# Tuning a nanobody against a Streptomyces MBL fold metallo-hydrolase

The target is an MBL fold metallo-hydrolase from Streptomyces, possibly just one domain of it: MPPLSLTVLGTASPHPAPGRPCSGYLLRGGGAEVWVDAGPGTFAELQRHTDPSRLTAIWISHLHADHSADLLAAVYAFAYGGH

The starting nanobody (VHH) is: EVQLVESGGGVVQPGGSLRLSCAASGSISDRDVVAWYRQAPGKQRELVALIFGDDFRDSADSVKGRFTISRVNAKDTVYLQMNSLRPEDTALYYCYMLDLRSQYGPKYWGQGTLVTVSS

Backbone model:
């Protein structure tokens, strides 16, 4: 099981910049892996830290695009990537 | 702006217990990420425990089974219960809050409360 960690995936607003995803965080520990906010660029950054198939939950604090838009990328990856 | 105030630090003998409190000037909701970090002299700040709503609660491996993070419903306070304290737990303990509703600066740090474990 992964050790406790809080990883910042991005904090840019209202749009991403090169190497700076919008809002997103990854919590790992206690048998859980939680992706908190899925702003643009955060799905790519998430994959540097964990396999998305290991996520136990996704939590979205706001439906604004800079907190949620990468959910679509994740849905496509799960639906078509077979992982 | 949220201000975090830690309290409960002090001097204890090895094997003793302390409970740290982190109080916020605004509110702490179950949608906020709240964590305790610590920094011993000459070391990097390290994550000790984290709580997020009902979905996540854990402590670092170095303190697992000894330290428990908690929140009481309807209170703006998060606690760190520290049991079976050891000299290596001596550090300045910081409360950290990630306010997921803030658009411009969601993270806040307290000033810290000192814990000293010595015989």
């Amino acid at each position: 099981m992964p050790p406790l960690s809080l990883t910042v995936l991005g904090t840019a607003s209202p749009h991403p910049a090169p190497g700076r995803p919008c809002s997103g965080y990854l919590l790992r520990g206690g048998g859980a892996e939680v992706w908190v906010d899925a702003g643009p660029g955060t799905f790519a950054e998430l994959q540097r830290h964990t396999d998305p198939s290991r996520l136990t939950a996704i939590w979205i604090s706001h439906l604004h695009a800079d907190h949620s838009a990468d959910l679509l990328a994740a849905v496509y990856a799960f639906a078509y990537g077979g992982h | 702006e949220v201000q975090l105030v830690e309290s409960g630090g002090g001097v204890v003998q090895p094997g003793g217990s302390l409970r740290l409190s982190c109080a916020a000037s605004g509110s702490i909701s179950d949608r906020d990420v709240v964590a305790w970090y610590r920094q011993a002299p000459g070391k990097q700040r390290e994550l000790v425990a984290l709580i997020f709503g009902d979905d996540f609660r854990d402590s670092a491996d170095s303190v697992k089974g000894r330290f428990t993070i908690s929140r009481v419903n309807a209170k703006d306070t998060v606690y760190l219960q520290m049991n079976s304290l050891r000299p290596e737990d001596t550090a300045l303990y910081y409360c950290y809050m990630l306010d997921l509703r803030s658009q411009y600066g969601p993270k806040y740090w307290g000033q810290g409360t000192l814990v000293t474990v010595s015989s």

The site lies mostly on the target's strands, where Leu6, Tyr25, Leu27, Val36 and Trp59 offer a hydrophobic surface, and extends to loop residues such as Leu4 and Ser61. The nanobody covers it mainly with CDR2 and CDR3.

All structures and binding outcomes here are computed, not measured. Each candidate is compared with the baseline, the best design so far, and every mutation is in the nanobody.

## 1. Asp55→Ile and Lys107→Met

Asp55 in CDR2 only grazes target Trp59, and Lys107 in CDR3 has no consistent partner. The candidate is predicted to bind better and becomes the baseline. Ile55 rests against target Val34 and Trp59, and Met107 against target Val8. Trading charges for nonpolar side chains probably suits this surface, though this comparison cannot divide the credit.

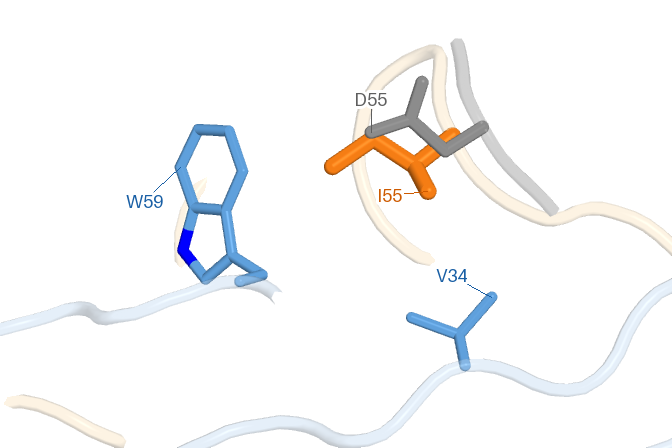
Asp55→Ile, with the old side chain gray, the new one orange, and target Val34 and Trp59 blue. The close-ups each come from a single predicted structure, whose polar contacts are dashed; the text goes by what most predictions agree on, which may be fewer bonds.

## 2. Phe52→Trp

Phe52 in CDR2 sits among target Leu27, Val36 and Trp59. With tryptophan, predicted binding is far weaker, so phenylalanine stays. No reliable binding arrangement emerges, perhaps because the larger ring does not fit.

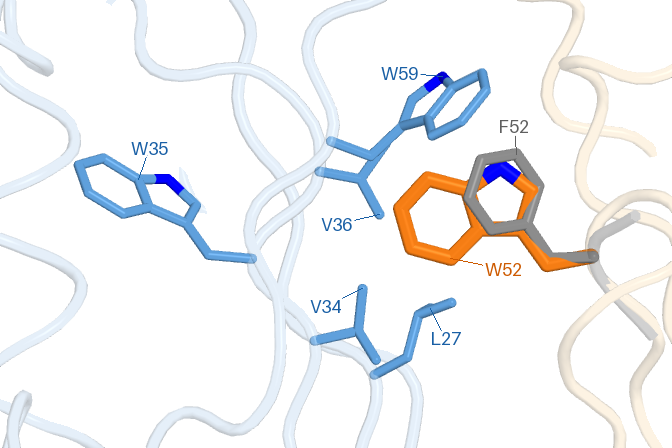
Phe52→Trp overlaid on the baseline pose, near target Leu27, Val36 and Trp59.

## 3. Phe56→Asp

Phe56 in CDR2 lies across target Leu4, Leu27, Arg28, Gly29 and Ala32. This candidate scores far below the baseline and is dropped. Its placement is uncertain, but a short, charged group is presumably a poor substitute for a broad nonpolar ring.

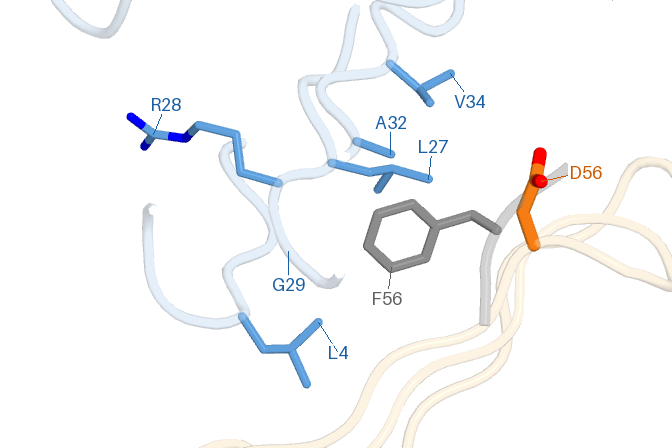
Phe56→Asp overlaid on the baseline pose, near target Leu4, Leu27 and Ala32.

## 4. Phe56→Trp

The same ring, spanning target Leu4 and the stretch around Gly29, now grows. The mutation is predicted to be harmful and is not kept. Trp56 retains most partners but loses target Leu4, which nanobody Leu50 picks up. Nanobody Ile55 and Asp58 also lose their packing against target Val34 and Gly29, respectively, suggesting that the bulk disturbs CDR2.

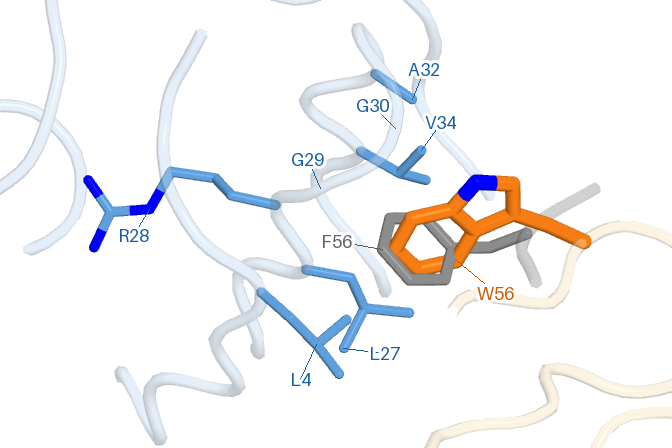
Phe56→Trp beside target Leu4, Leu27, Arg28, Gly29 and Ala32.

## 5. Leu100→Phe

Leu100 in CDR3 contacts target Tyr25, Val36 and Ser61. The phenylalanine version is predicted to bind much worse, and the baseline stands. The complex cannot be modelled with confidence; crowding by the ring is one possible cause.

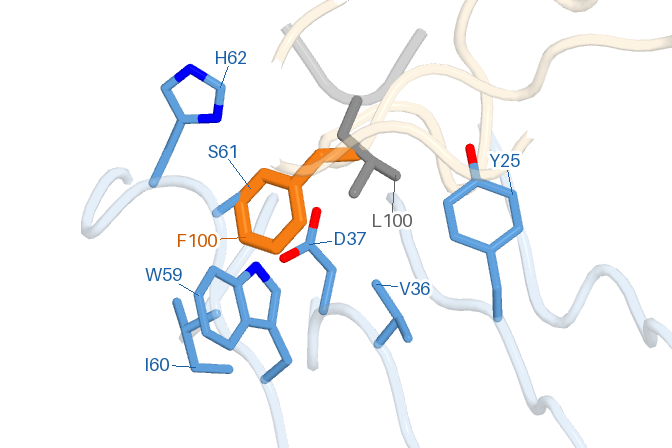
Leu100→Phe overlaid on the baseline pose, near target Tyr25, Val36 and Ser61.

## 6. Leu100→Pro

Here proline replaces the leucine lying against target Tyr25, Val36 and Ser61. Predicted binding is stronger, and Pro100 is carried forward. It keeps those partners, and its backbone hydrogen-bonds to target His67, while nanobody Arg101 gains contact with target Ser61. The compact ring may fit the space while holding CDR3 in a useful shape.

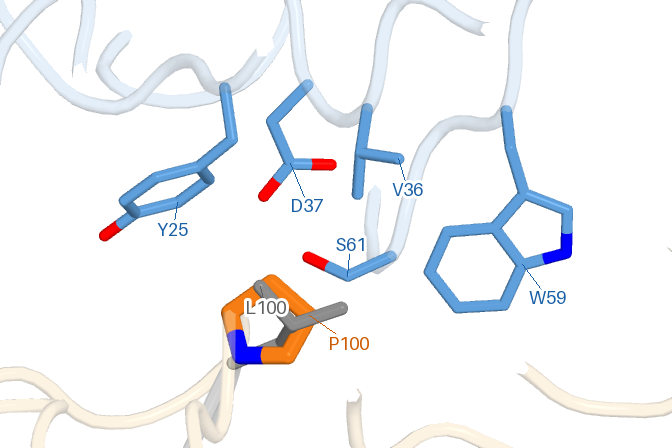
Leu100→Pro with target Tyr25, Val36, Trp59 and Ser61.

## 7. Phe56→Tyr

This adds a hydroxyl to the CDR2 ring covering target Leu4, Leu27 and their neighbours. The candidate scores far below the baseline, so Phe56 remains. There is no trustworthy pose to interpret. Together with the aspartate and tryptophan results, this suggests a spot sensitive to both polarity and size.

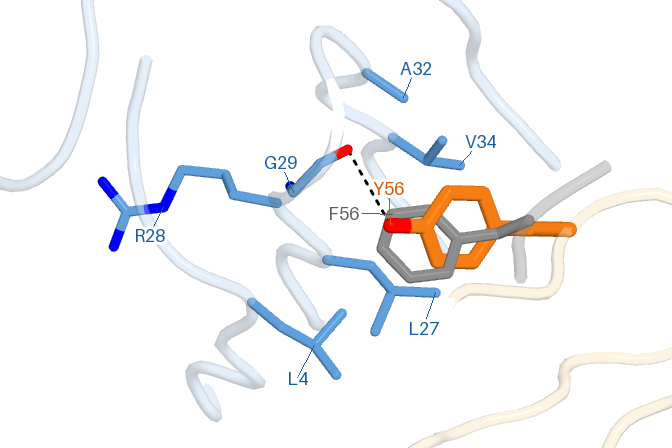
Phe56→Tyr near target Leu4, Leu27, Gly29 and Ala32.

## 8. Leu98→Ala

Leu98 in CDR3 touches target Leu6 and Tyr25. Shortening it is predicted to be harmful, and leucine stays. Ala98 reaches only Tyr25. Nanobody Pro100 loses target Val36 and Ser61, and nanobody Arg101 also loses Ser61. New contacts elsewhere, including nanobody Val33 with target Leu6, apparently do not compensate. Leucine probably both fills space and supports the loop.

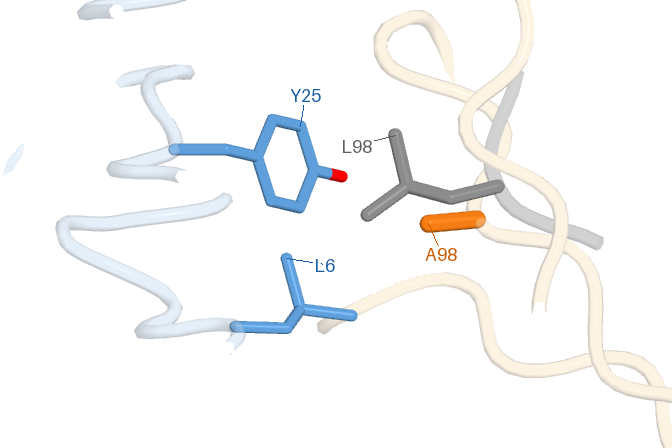
Leu98→Ala beside target Leu6 and Tyr25.

## 9. Phe52→Leu and Arg101→Asn

Phe52 meets target Leu27, Val36 and Trp59, while Arg101 in CDR3 leans on target Ser61. The pair is predicted to bind worse and is discarded. Leu52 loses Trp59, and Asn101 only brushes target His62 and His67. Nanobody Pro100 loses its hold on target Val36, Ser61 and His67, although nanobody Arg31 gains a hydrogen bond to Ser61. Either mutation could be responsible.

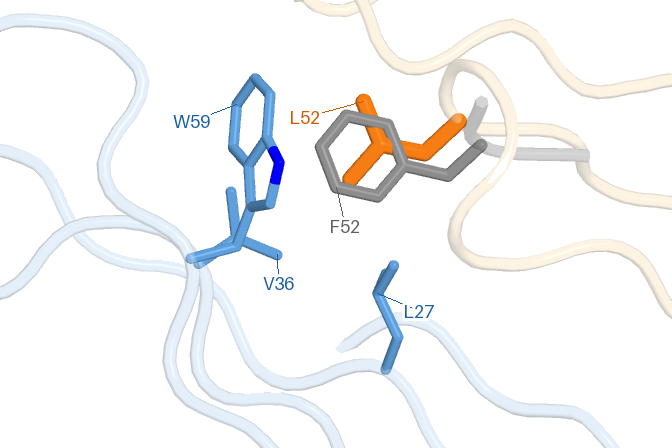
Phe52→Leu among target Leu27, Val36 and Trp59.

## 10. Arg31→Asn and Leu50→Asp

Arg31 in CDR1 lies against target Trp59, and Leu50 in CDR2 against target Leu4, Leu6 and Leu27. Predicted binding is much weaker, and neither mutation is kept. No dependable pose results. Burying a charge among leucines is a likely problem, but its effect cannot be separated from losing Arg31.

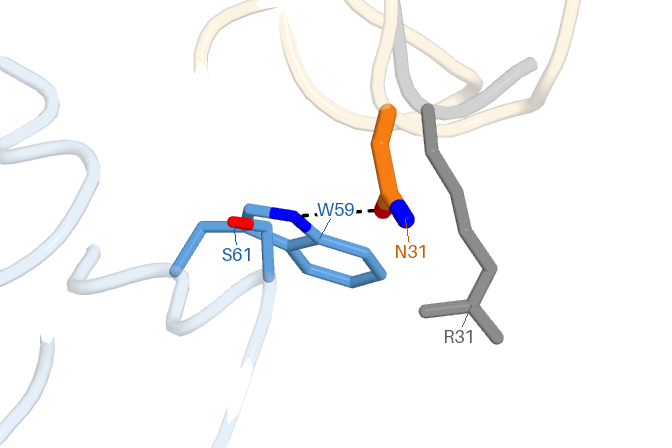
Arg31→Asn near target Trp59 and Ser61.

## 11. Gln103→Ser

Gln103 in CDR3 makes only glancing contact with target His64. Serine is predicted to be helpful and joins the baseline. It hydrogen-bonds to target His67, although nanobody Pro100 loses contact with target Ser61. The shorter side chain may place its polar group at a better distance.

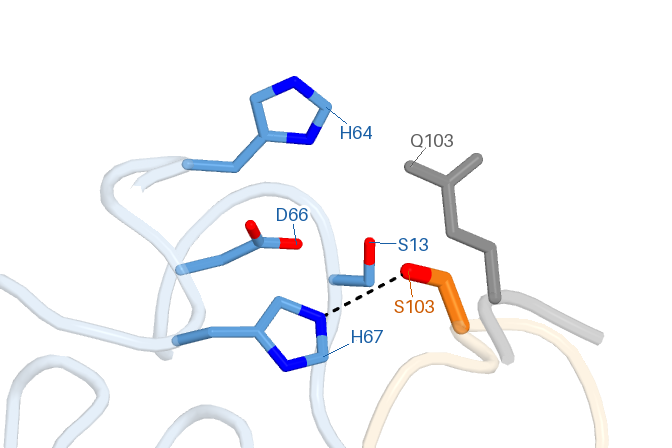
Gln103→Ser with target Ser13, His64, Asp66 and His67.

## 12. Gly105→Arg

Gly105 in CDR3 has no stable contact with the target. The arginine candidate scores above the baseline and replaces it. Arg105 has no lasting partner either, so the contacts do not explain the gain.

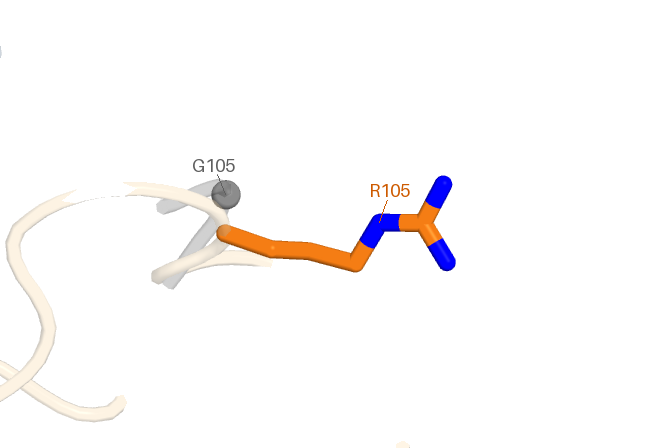
Gly105→Arg, with no target residue close enough to draw.

## 13. Met107→Lys

Met107, which touches target Val8, reverts to the original lysine. Predicted binding weakens, so methionine is retained. Lys107 merely skims target Val8 and Thr11, and nanobody Pro100 loses a baseline contact with target Trp59. This isolates a benefit of Met107 in the current design, probably from nonpolar packing.

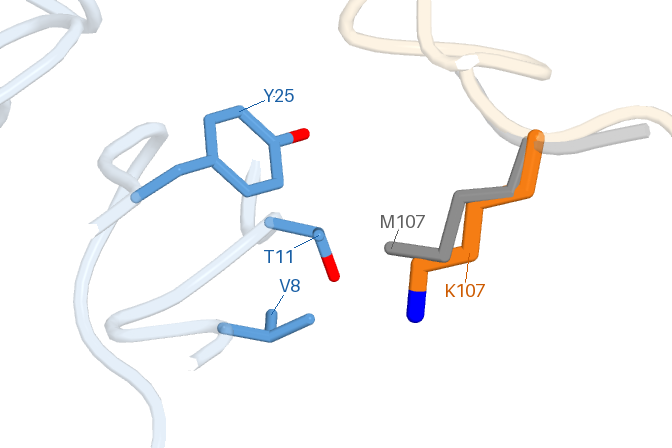
Met107→Lys near target Val8, Thr11 and Tyr25.

## 14. Arg31→Asp and Ser103→Gly

In the current baseline, Arg31 rests on target Trp59 and hydrogen-bonds to the backbone of target Ser61, while Ser103 hydrogen-bonds to target Asp66 and His67. The candidate is predicted to bind far worse and is set aside. Asp31 keeps only Trp59, and Gly103 hardly reaches target Thr11, Ser13 and Ser23. The missing hydrogen bonds may explain the drop, but neither mutation is tested alone.

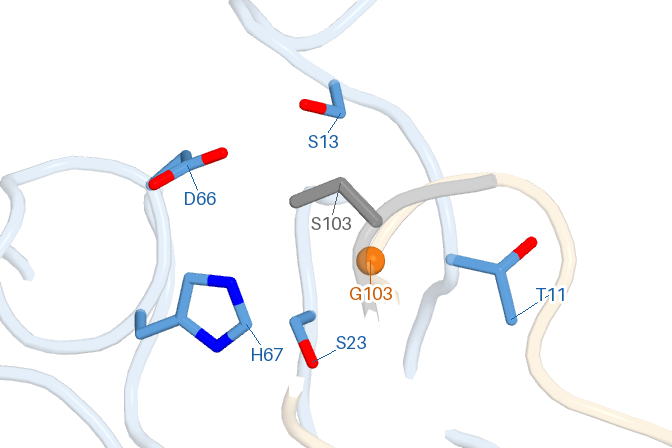
Ser103→Gly with target Thr11, Ser13, Ser23, Asp66 and His67.

## 15. Phe52→Leu and Arg101→Ile

Leucine again replaces the ring contacting target Leu27, Val36 and Trp59, and isoleucine replaces the arginine beside target Ser61. This combination scores far below the baseline and is not adopted. Its position on the target is unresolved. Both Leu52 candidates fare poorly, but both also remove Arg101, so the cause remains open.

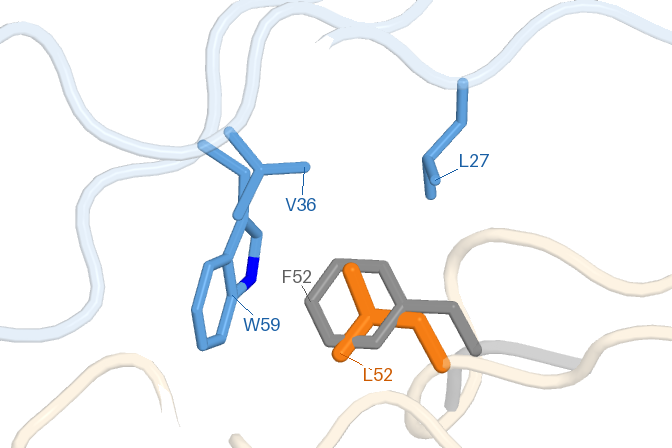
Phe52→Leu beside target Leu27, Val36 and Trp59.

## 16. Leu98→Pro

Leu98 bridges target Leu6 and Tyr25. Proline is predicted to be very harmful, leaving the baseline unchanged. Pro98 scarcely meets Tyr25, and the nanobody shifts: its Arg31 and Ile55 leave target Trp59, its Asp32 engages that residue instead, and its Phe56 loses target Leu4. Like alanine, proline lacks leucine's reach, and it may also distort the backbone.

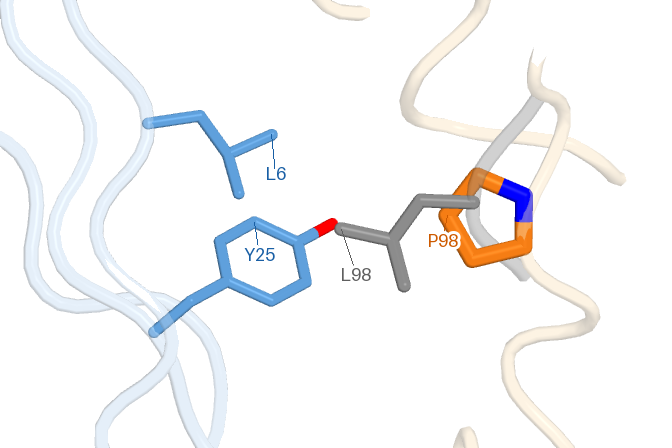
Leu98→Pro near target Leu6 and Tyr25.

## The final design and what the target favors

The best design is candidate 12, carrying Asp55→Ile, Leu100→Pro, Gln103→Ser, Gly105→Arg and Lys107→Met. It is predicted to bind far better than the start, with a confidently modelled interface.

Its sequence is: EVQLVESGGGVVQPGGSLRLSCAASGSISDRDVVAWYRQAPGKQRELVALIFGDIFRDSADSVKGRFTISRVNAKDTVYLQMNSLRPEDTALYYCYMLDPRSSYRPMYWGQGTLVTVSS

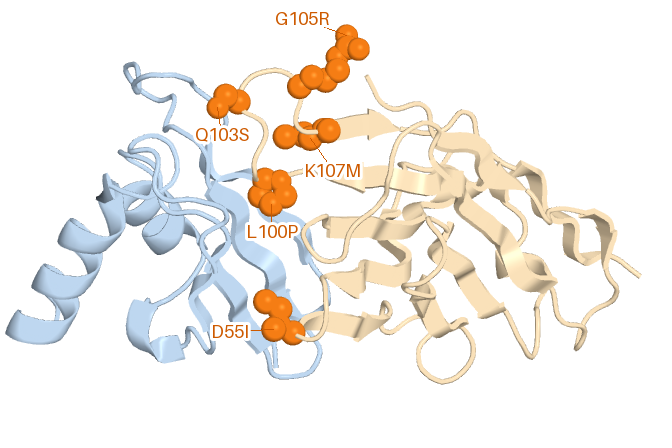
The final complex, with the target pale blue, the nanobody pale orange and the mutated side chains as orange spheres.

The predictions favor closely fitted hydrophobic side chains over the target's strands. Nanobody Phe52 covers target Leu27, Val36 and Trp59, nanobody Phe56 covers target Leu4 and the stretch around Gly29, and nanobody Leu98 spans target Leu6 and Tyr25. Methionine is preferred to lysine at nanobody position 107, beside target Val8. Nanobody Leu50 and Ile55 fit this pattern, though neither is tested alone.

Near the target's polar loop, the predictions favor compact nanobody residues that can hydrogen-bond: Pro100 through its backbone to target His67, and Ser103 to target Asp66 and His67. Nanobody Arg105 is favored for unclear reasons, and keeping Arg31 and Arg101 is prudent, although that evidence comes only from paired mutations.

They argue against larger rings at nanobody positions 52, 56 and 100, polar groups at 56, shorter side chains at 98, and probably any charge buried against the target's leucines.